# Mutations in a minibinder against pseudoazurin

The target was pseudoazurin from Erythrobacteraceae.

Target sequence: MLDRRTILLGAGATALLAAGRVAAQATSHVVEMTGSPGGDMAFSPRVLRVAPGDSVTFRPVGGPHNCQSTPGMIPQGANSWRGRIGQPVTVTFGRPGYYGYHCLPHRGLGMVGLVIVEGEGRDANLEAARAVSHPGKAAGVWAEIWDEVVS

Starting binder sequence: MNYEILKRIKEKLKESGLYEKYKGKASSEEYYEEIKKMAEELGVNPYELMAVLAVAMNFDDDSEEDLEEFAEETREVAEKALKYLKERR

Co-folded model of the target and the binder:
Amino acid sequence: MLDRRTILLGAGATALLAAGRVAAQATSHVVEMTGSPGGDMAFSPRVLRVAPGDSVTFRPVGGPHNCQSTPGMIPQGANSWRGRIGQPVTVTFGRPGYYGYHCLPHRGLGMVGLVIVEGEGRDANLEAARAVSHPGKAAGVWAEIWDEVVS
Amino acid sequence: MNYEILKRIKEKLKESGLYEKYKGKASSEEYYEEIKKMAEELGVNPYELMAVLAVAMNFDDDSEEDLEEFAEETREVAEKALKYLKERR
Repeated sequence: MLDRRTILLGAGATALLAAGRVAAQATSHVVEMTGSPGGDMAFSPRVLRVAPGDSVTFRPVGGPHNCQSTPGMIPQGANSWRGRIGQPVTVTFGRPGYYGYHCLPHRGLGMVGLVIVEGEGRDANLEAARAVSHPGKAAGVWAEIWDEVVS
Repeated sequence: MNYEILKRIKEKLKESGLYEKYKGKASSEEYYEEIKKMAEELGVNPYELMAVLAVAMNFDDDSEEDLEEFAEETREVAEKALKYLKERR
């Protein structure tokens, strides 16, 4: 008997610890920029779902690649980004929504991708993002992406 | 305006036949080897040259601000590429 119940009544302290942990749960993700001349050029993974506050590093695995946001394919009020050729770029995502991006030299070859930031208001920019026109093979790749992710 | 240099490079690629030869073939080994040789002659990074030529061949005017920033970042390579293409006759 029974001082363990006093310890278990620290359940309120457990709840406070859980609240504190929510603030510390941001995740760092990696998307690789893959392929070289003579092969398929891609972002891997092509579609990534993240939480608000997460970051993504777009990392080249060789080749003449960058990552930049695609005009018209980010939530209103979100910051656009553009990485330099051959260098990584890290983006921190705060606003829920759909964030389309591409490799500038290889967009027409279908080197595109999507980050979906989950949360309230996520779908506010979905119609605008889907309406953007794309050159070359990118149009087909975006059709595949939208078929995969639209709910 | 640095963006205009990409338009001029595209024009010279069309005049030399390279645009039609490689339109839609930026992943081919033949294209890569030709650009690598050009980069060696120009003393520039071959990946940066590939990026300049790919953007010049394929840019979308709707992305004008991004094109100007790209052209500024690659200005030296783009200028060398344009000079090379003008001199090929």

All structures and outcomes described here were computed from a structural model and remain plausible predictions, untested by experiment.

## E4K, A51S and V55T

The first candidate, E4K with A51S and V55T, was disfavored by the calculation against the starting design, the initial incumbent. In binder helix 4, A51 had rested on target I85 and P105, and V55 on target L104 and P105, while E4 had no stable partner. The candidate could not be placed reliably, perhaps because its two new hydroxyls suited this nonpolar patch poorly.

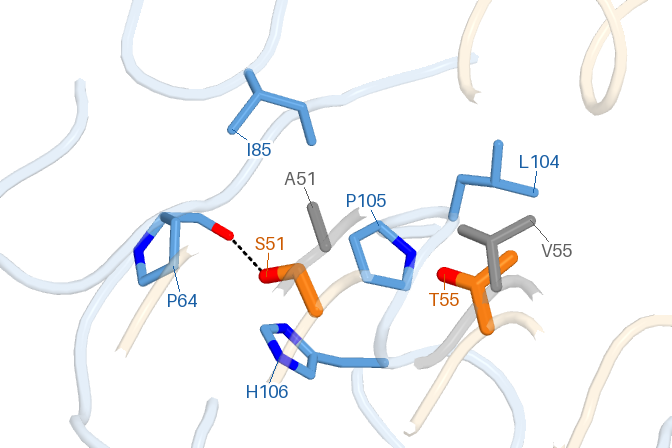
A51S and V55T near target I85, L104 and P105, with old side chains gray, new ones orange and target residues blue. Here and below, any dashes link polar atoms that lie close in one sampled model; the text counts only contacts that most of the models share.

## A51L, D60E and S63M

Combining A51L, D60E and S63M was also disfavored, and left the binding geometry uncertain. Binder D60 had made no lasting contact, and S63 had only grazed target R107. Leucine may have been too bulky for alanine's place against target I85 and P105, although it was not tested alone.

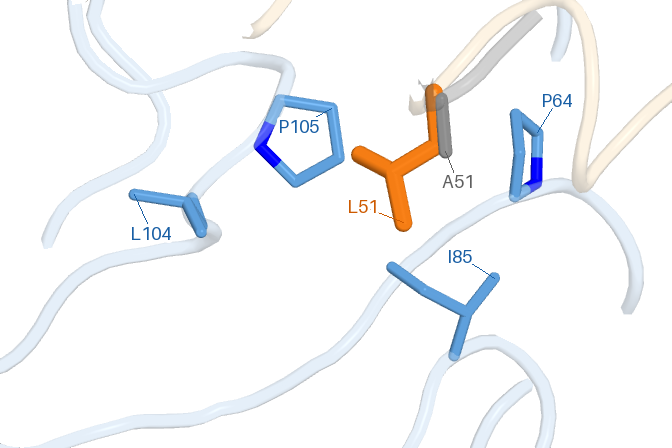
A51L, overlaid on the incumbent's pose, near target P64, I85, L104 and P105.

## Y32F and E73S

With Y32F and E73S, the calculation again preferred the incumbent. Binder Y32 had lain against target P37, and E73, in helix 5, had formed salt bridges with target R82 and R84. Phenylalanine removed a hydroxyl and serine a negative charge; without a dependable model of the complex, either loss could have mattered.

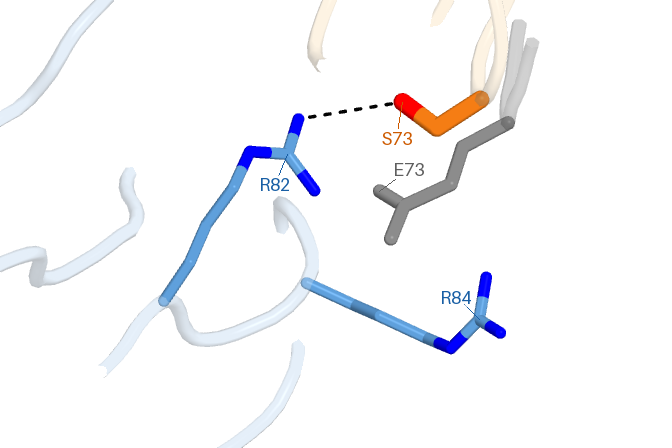
E73S beside target R82 and R84.

## Y32M and E73Q

A second pair at these positions, Y32M and E73Q, was likewise disfavored. Methionine replaced the ring that had met target P37, while glutamine kept roughly glutamate's size without its attraction to the target arginines. No trustworthy pose emerged, so a role for the charge remained an inference.

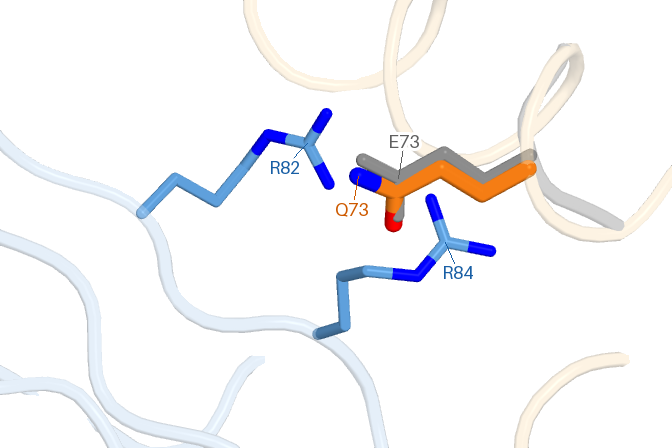
E73Q, superimposed on the incumbent's pose, with target R82 and R84.

## E29L and Y47V

E29L with Y47V was neither favored nor disfavored, and the incumbent stayed. In binder helix 3, L29 settled against target P37, which glutamate had only brushed. In helix 4, V47 kept tyrosine's contact with target P64 but no longer reached G63. A small gain may have offset a small loss, or neither mattered much.

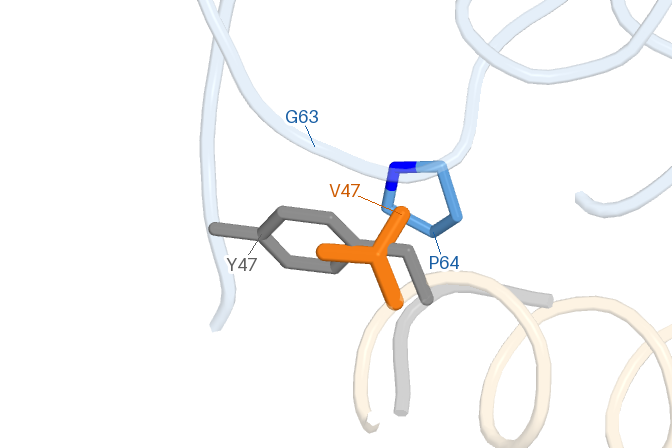
Y47V next to target G63 and P64.

## E29S, F70Q and E73Y

The candidate carrying E29S, F70Q and E73Y was strongly disfavored. Binder E29 had been marginal to the interface, but F70, in helix 5, had covered target I85 and L104. Making that side chain polar while removing the charge facing target R82 and R84 plausibly explained why no clear binding mode was found.

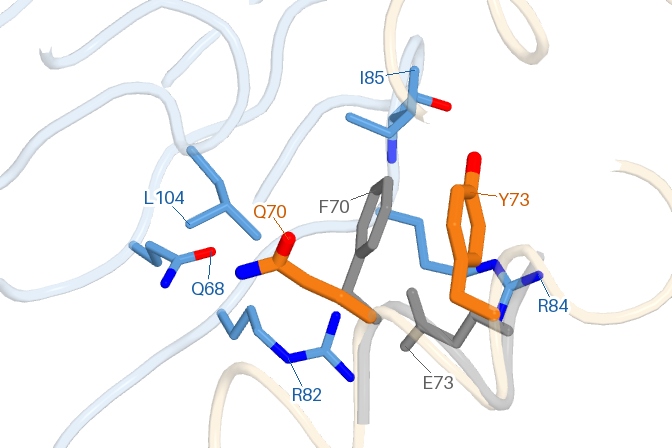
E73Y and F70Q, laid onto the incumbent's pose, near target R82, R84, I85 and L104.

## E29D and V55M

E29D and V55M together were disfavored. Aspartate shortened a side chain that had scarcely reached target P37 and G38. Methionine, longer and more flexible than valine, may have fitted poorly against target L104 and P105, but the placement was too uncertain to show this.

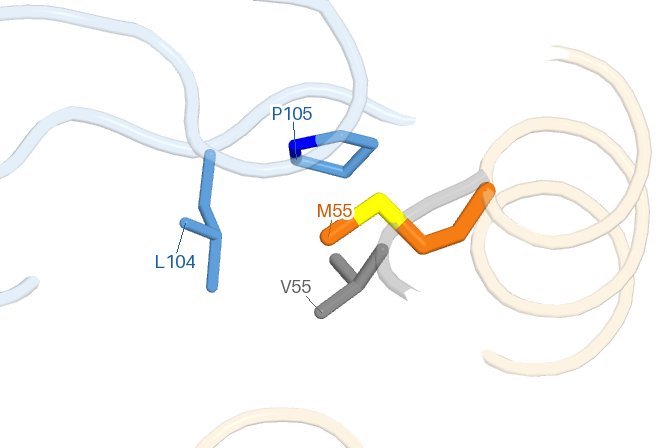
V55M beside target L104 and P105.

## F70W and E73V

Pairing F70W with E73V was heavily disfavored by the calculation and yielded no reliable complex. Tryptophan remained aromatic but needed more room than phenylalanine had occupied beside target I85 and L104. Valine could not form salt bridges with the target arginines, so crowding and lost charge were both possible causes.

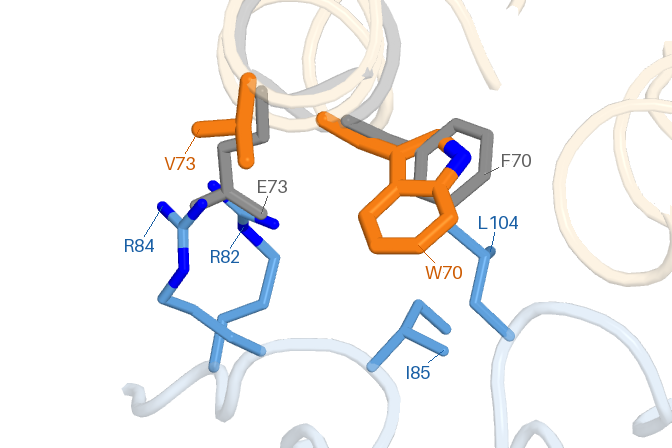
F70W and E73V, overlaid on the incumbent's pose, with target R82, R84, I85 and L104.

## A26H, E29P and M57L

The combination of A26H, E29P and M57L was strongly favored and became the incumbent. In a binder loop, A26 had only skimmed target M41 and L109; histidine hydrogen-bonded to the backbone of target P105 and leaned on L109. Binder P29 turned glutamate's glancing contact with target P37 and G38 into close packing, whereas position 57 had no steady target contact before or after.

Elsewhere, binder Y32 gained contacts with target M41 and P64, and binder Y47 a hydrogen bond to the backbone of target G63. A new polar anchor and a rigid proline may have seated the whole face better, though no single mutation could be credited.

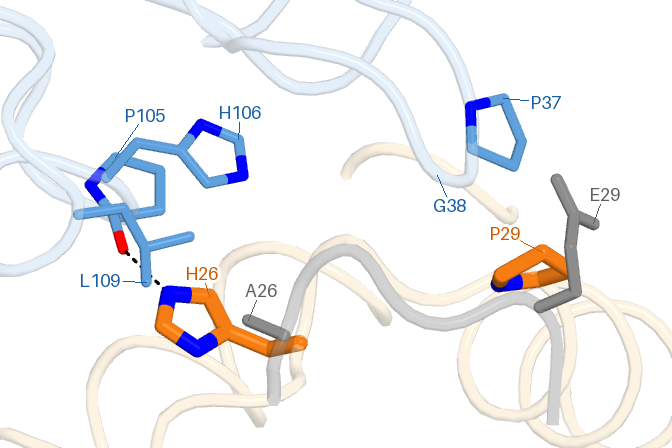
A26H and E29P among target P37, G38, P105, H106 and L109.

## S27A and E69Y

S27A with E69Y was sharply disfavored against this new incumbent. Alanine preserved the backbone hydrogen bond from the binder loop to target G38 but lost serine's contact with target M41. In helix 5, Y69 merely lay against target R82, where glutamate had formed a salt bridge.

The binder shifted, bringing its D62 to target L104 and R107. That gain apparently did not compensate for losing the H26 hydrogen bond and the packing of binder P29 and Y32 against target P37 and M41, respectively.

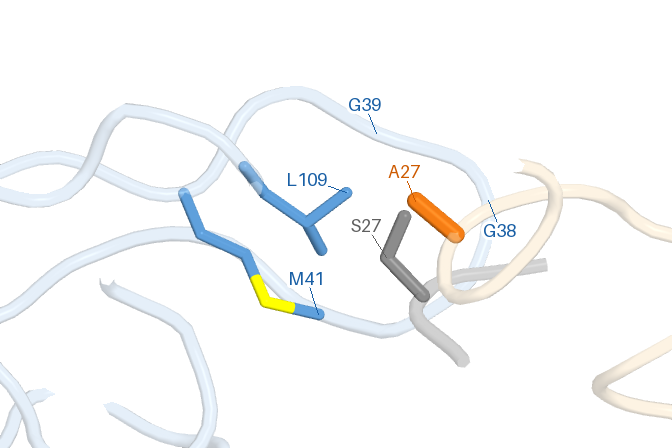
S27A near target G38, G39, M41 and L109.

## H26A, P29Y and K36E

For H26A, P29Y and K36E, the calculation favored the incumbent. Binder Y29 still met target P37 and G38 and added a hydrogen bond to the P37 backbone, while position 36 stayed out of contact. Alanine, however, gave up histidine's bond to target P105 and most of its contact with L109, and binder L67 left target L104. These losses seemed to outweigh the new bond.

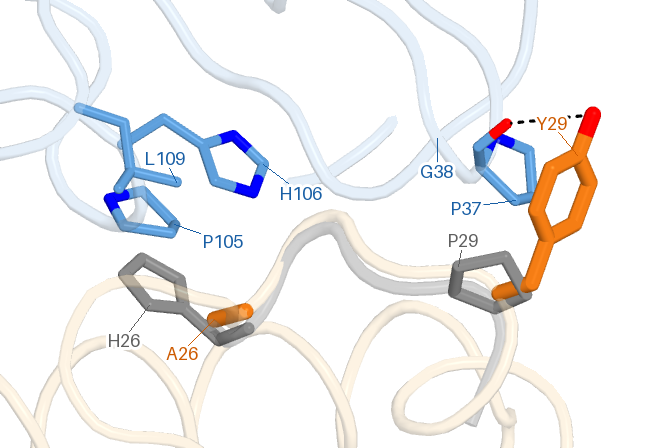
P29Y and H26A with target P37, G38, P105, H106 and L109.

## P29E, Y47F and D66N

Introducing P29E, Y47F and D66N was disfavored by a wide margin. Glutamate retained contact with target P37 but not G38. Lacking a hydroxyl, binder F47 lost the hydrogen bond to target G63, along with the G62 contact. Binder N66, in helix 5, lost aspartate's faint contact with target Q68, and binder Y32 parted from target P64. The hold on two target loops thus appeared to loosen.

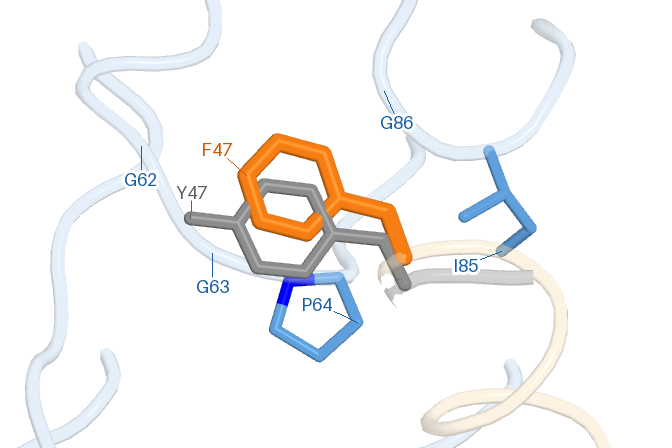
Y47F beside target G62, G63 and P64.

## D62V and A78V

D62V and A78V were greatly favored by the calculation, and both were carried forward. Neither position had steadily contacted the target; afterward, V62 in a binder loop just brushed target L104, and V78 in helix 5 still had no partner. Binder D61 now met target P135, and binder D66 gained a salt bridge with target R82 and packing against L104. Meanwhile, binder L67 lost target L104, and binder E73 its salt bridge with target R84. The valines' own contacts did not explain the result, suggesting an indirect effect.

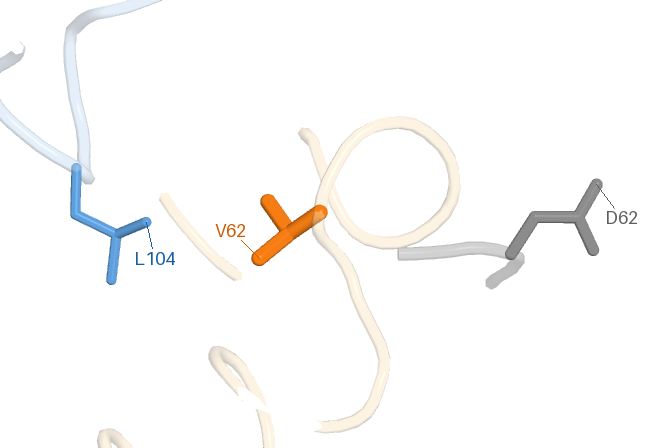
D62V near target L104, with the earlier binder laid onto the new pose.

## Y32E, Y47F and D61I

The candidate with Y32E, Y47F and D61I was strongly disfavored. Binder Y32 had spanned target P37, M41 and P64, a nonpolar surface probably ill suited to glutamate, which only grazed P37. Binder F47 again lacked the bond to target G63, and binder H26 lost its bond to target P105. Isoleucine preserved the contact with target P135, making the two tyrosine mutations the likelier causes.

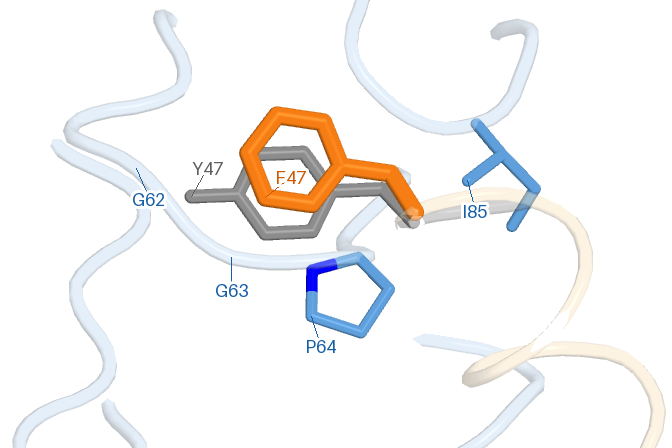
Y47F with target G62, G63, P64 and I85.

## S27K, A54G and N58T

Together, S27K, A54G and N58T were heavily disfavored. Lysine, perhaps too long for the site, lost serine's backbone hydrogen bond to target G38 and only skirted that loop. In binder helix 4, glycine removed alanine's packing against target P105, and threonine lost asparagine's light touch there. Binder H26, P29 and Y32 also lost interactions, so the disruption extended beyond the mutated sites.

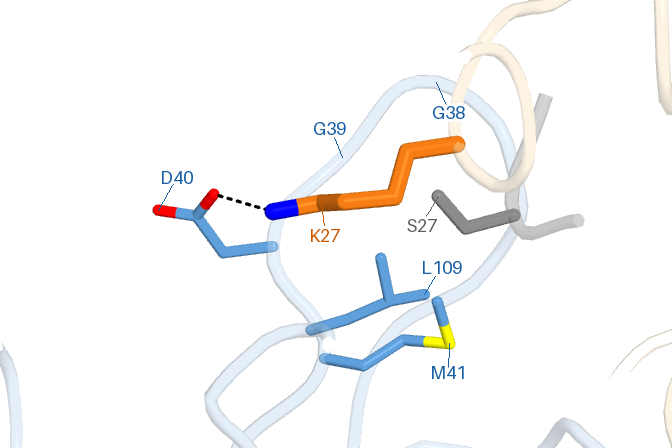
S27K near target G38, G39, D40 and M41.

## H26Y and V55I

H26Y with V55I was also disfavored by a large margin. Tyrosine lay against target H106 and L109 but did not reproduce histidine's hydrogen bond to the target P105 backbone. Isoleucine kept valine's contacts with target L104 and P105, while binder Y32 lost target M41. The missing bond was a plausible cause, although added bulk at either position could have contributed.

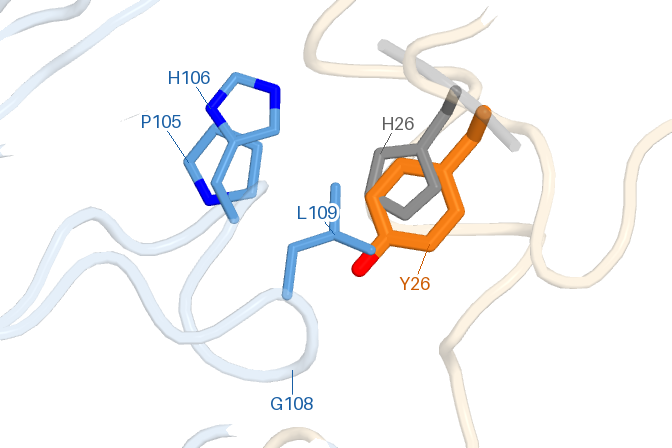
H26Y beside target P105, H106, G108 and L109.

## The final design and the target's preferences

The best design carried A26H, E29P, M57L, D62V and A78V, and was strongly favored over the start, with a confidently predicted interface.

Final binder sequence: MNYEILKRIKEKLKESGLYEKYKGKHSSPEYYEEIKKMAEELGVNPYELMAVLAVALNFDDVSEEDLEEFAEETREVVEKALKYLKERR

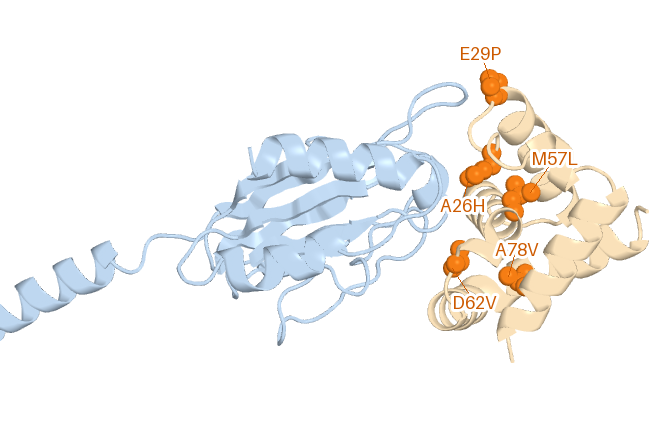
The final complex, with the target pale blue, the binder pale orange and side chains that differ from the start as orange spheres.

The predictions favored a nonpolar center on target I85, L104 and P105, supplied by the binder's compact A51, A54 and V55 and aromatic F70. Around it, they favored hydrogen bonds to the target backbone, from histidine at binder position 26 to P105, the main chain of serine at 27 to G38, and tyrosine at 47 to G63. Binder P29, Y32 and M50 together covered target P37, G38, M41 and P64. Acidic D66 and E69 on the binder complemented target R82, while E73 ended with only a backbone hydrogen bond to target R84.

The calculation disfavored candidates that put polar or larger side chains at binder positions 51, 55 or 70, removed the charge at 69 or 73, or replaced H26, S27 or Y32. Replacing Y47 was tolerated only before its hydrogen bond had appeared. Because mutations always came in groups, each of these preferences remained an inference about predicted binding.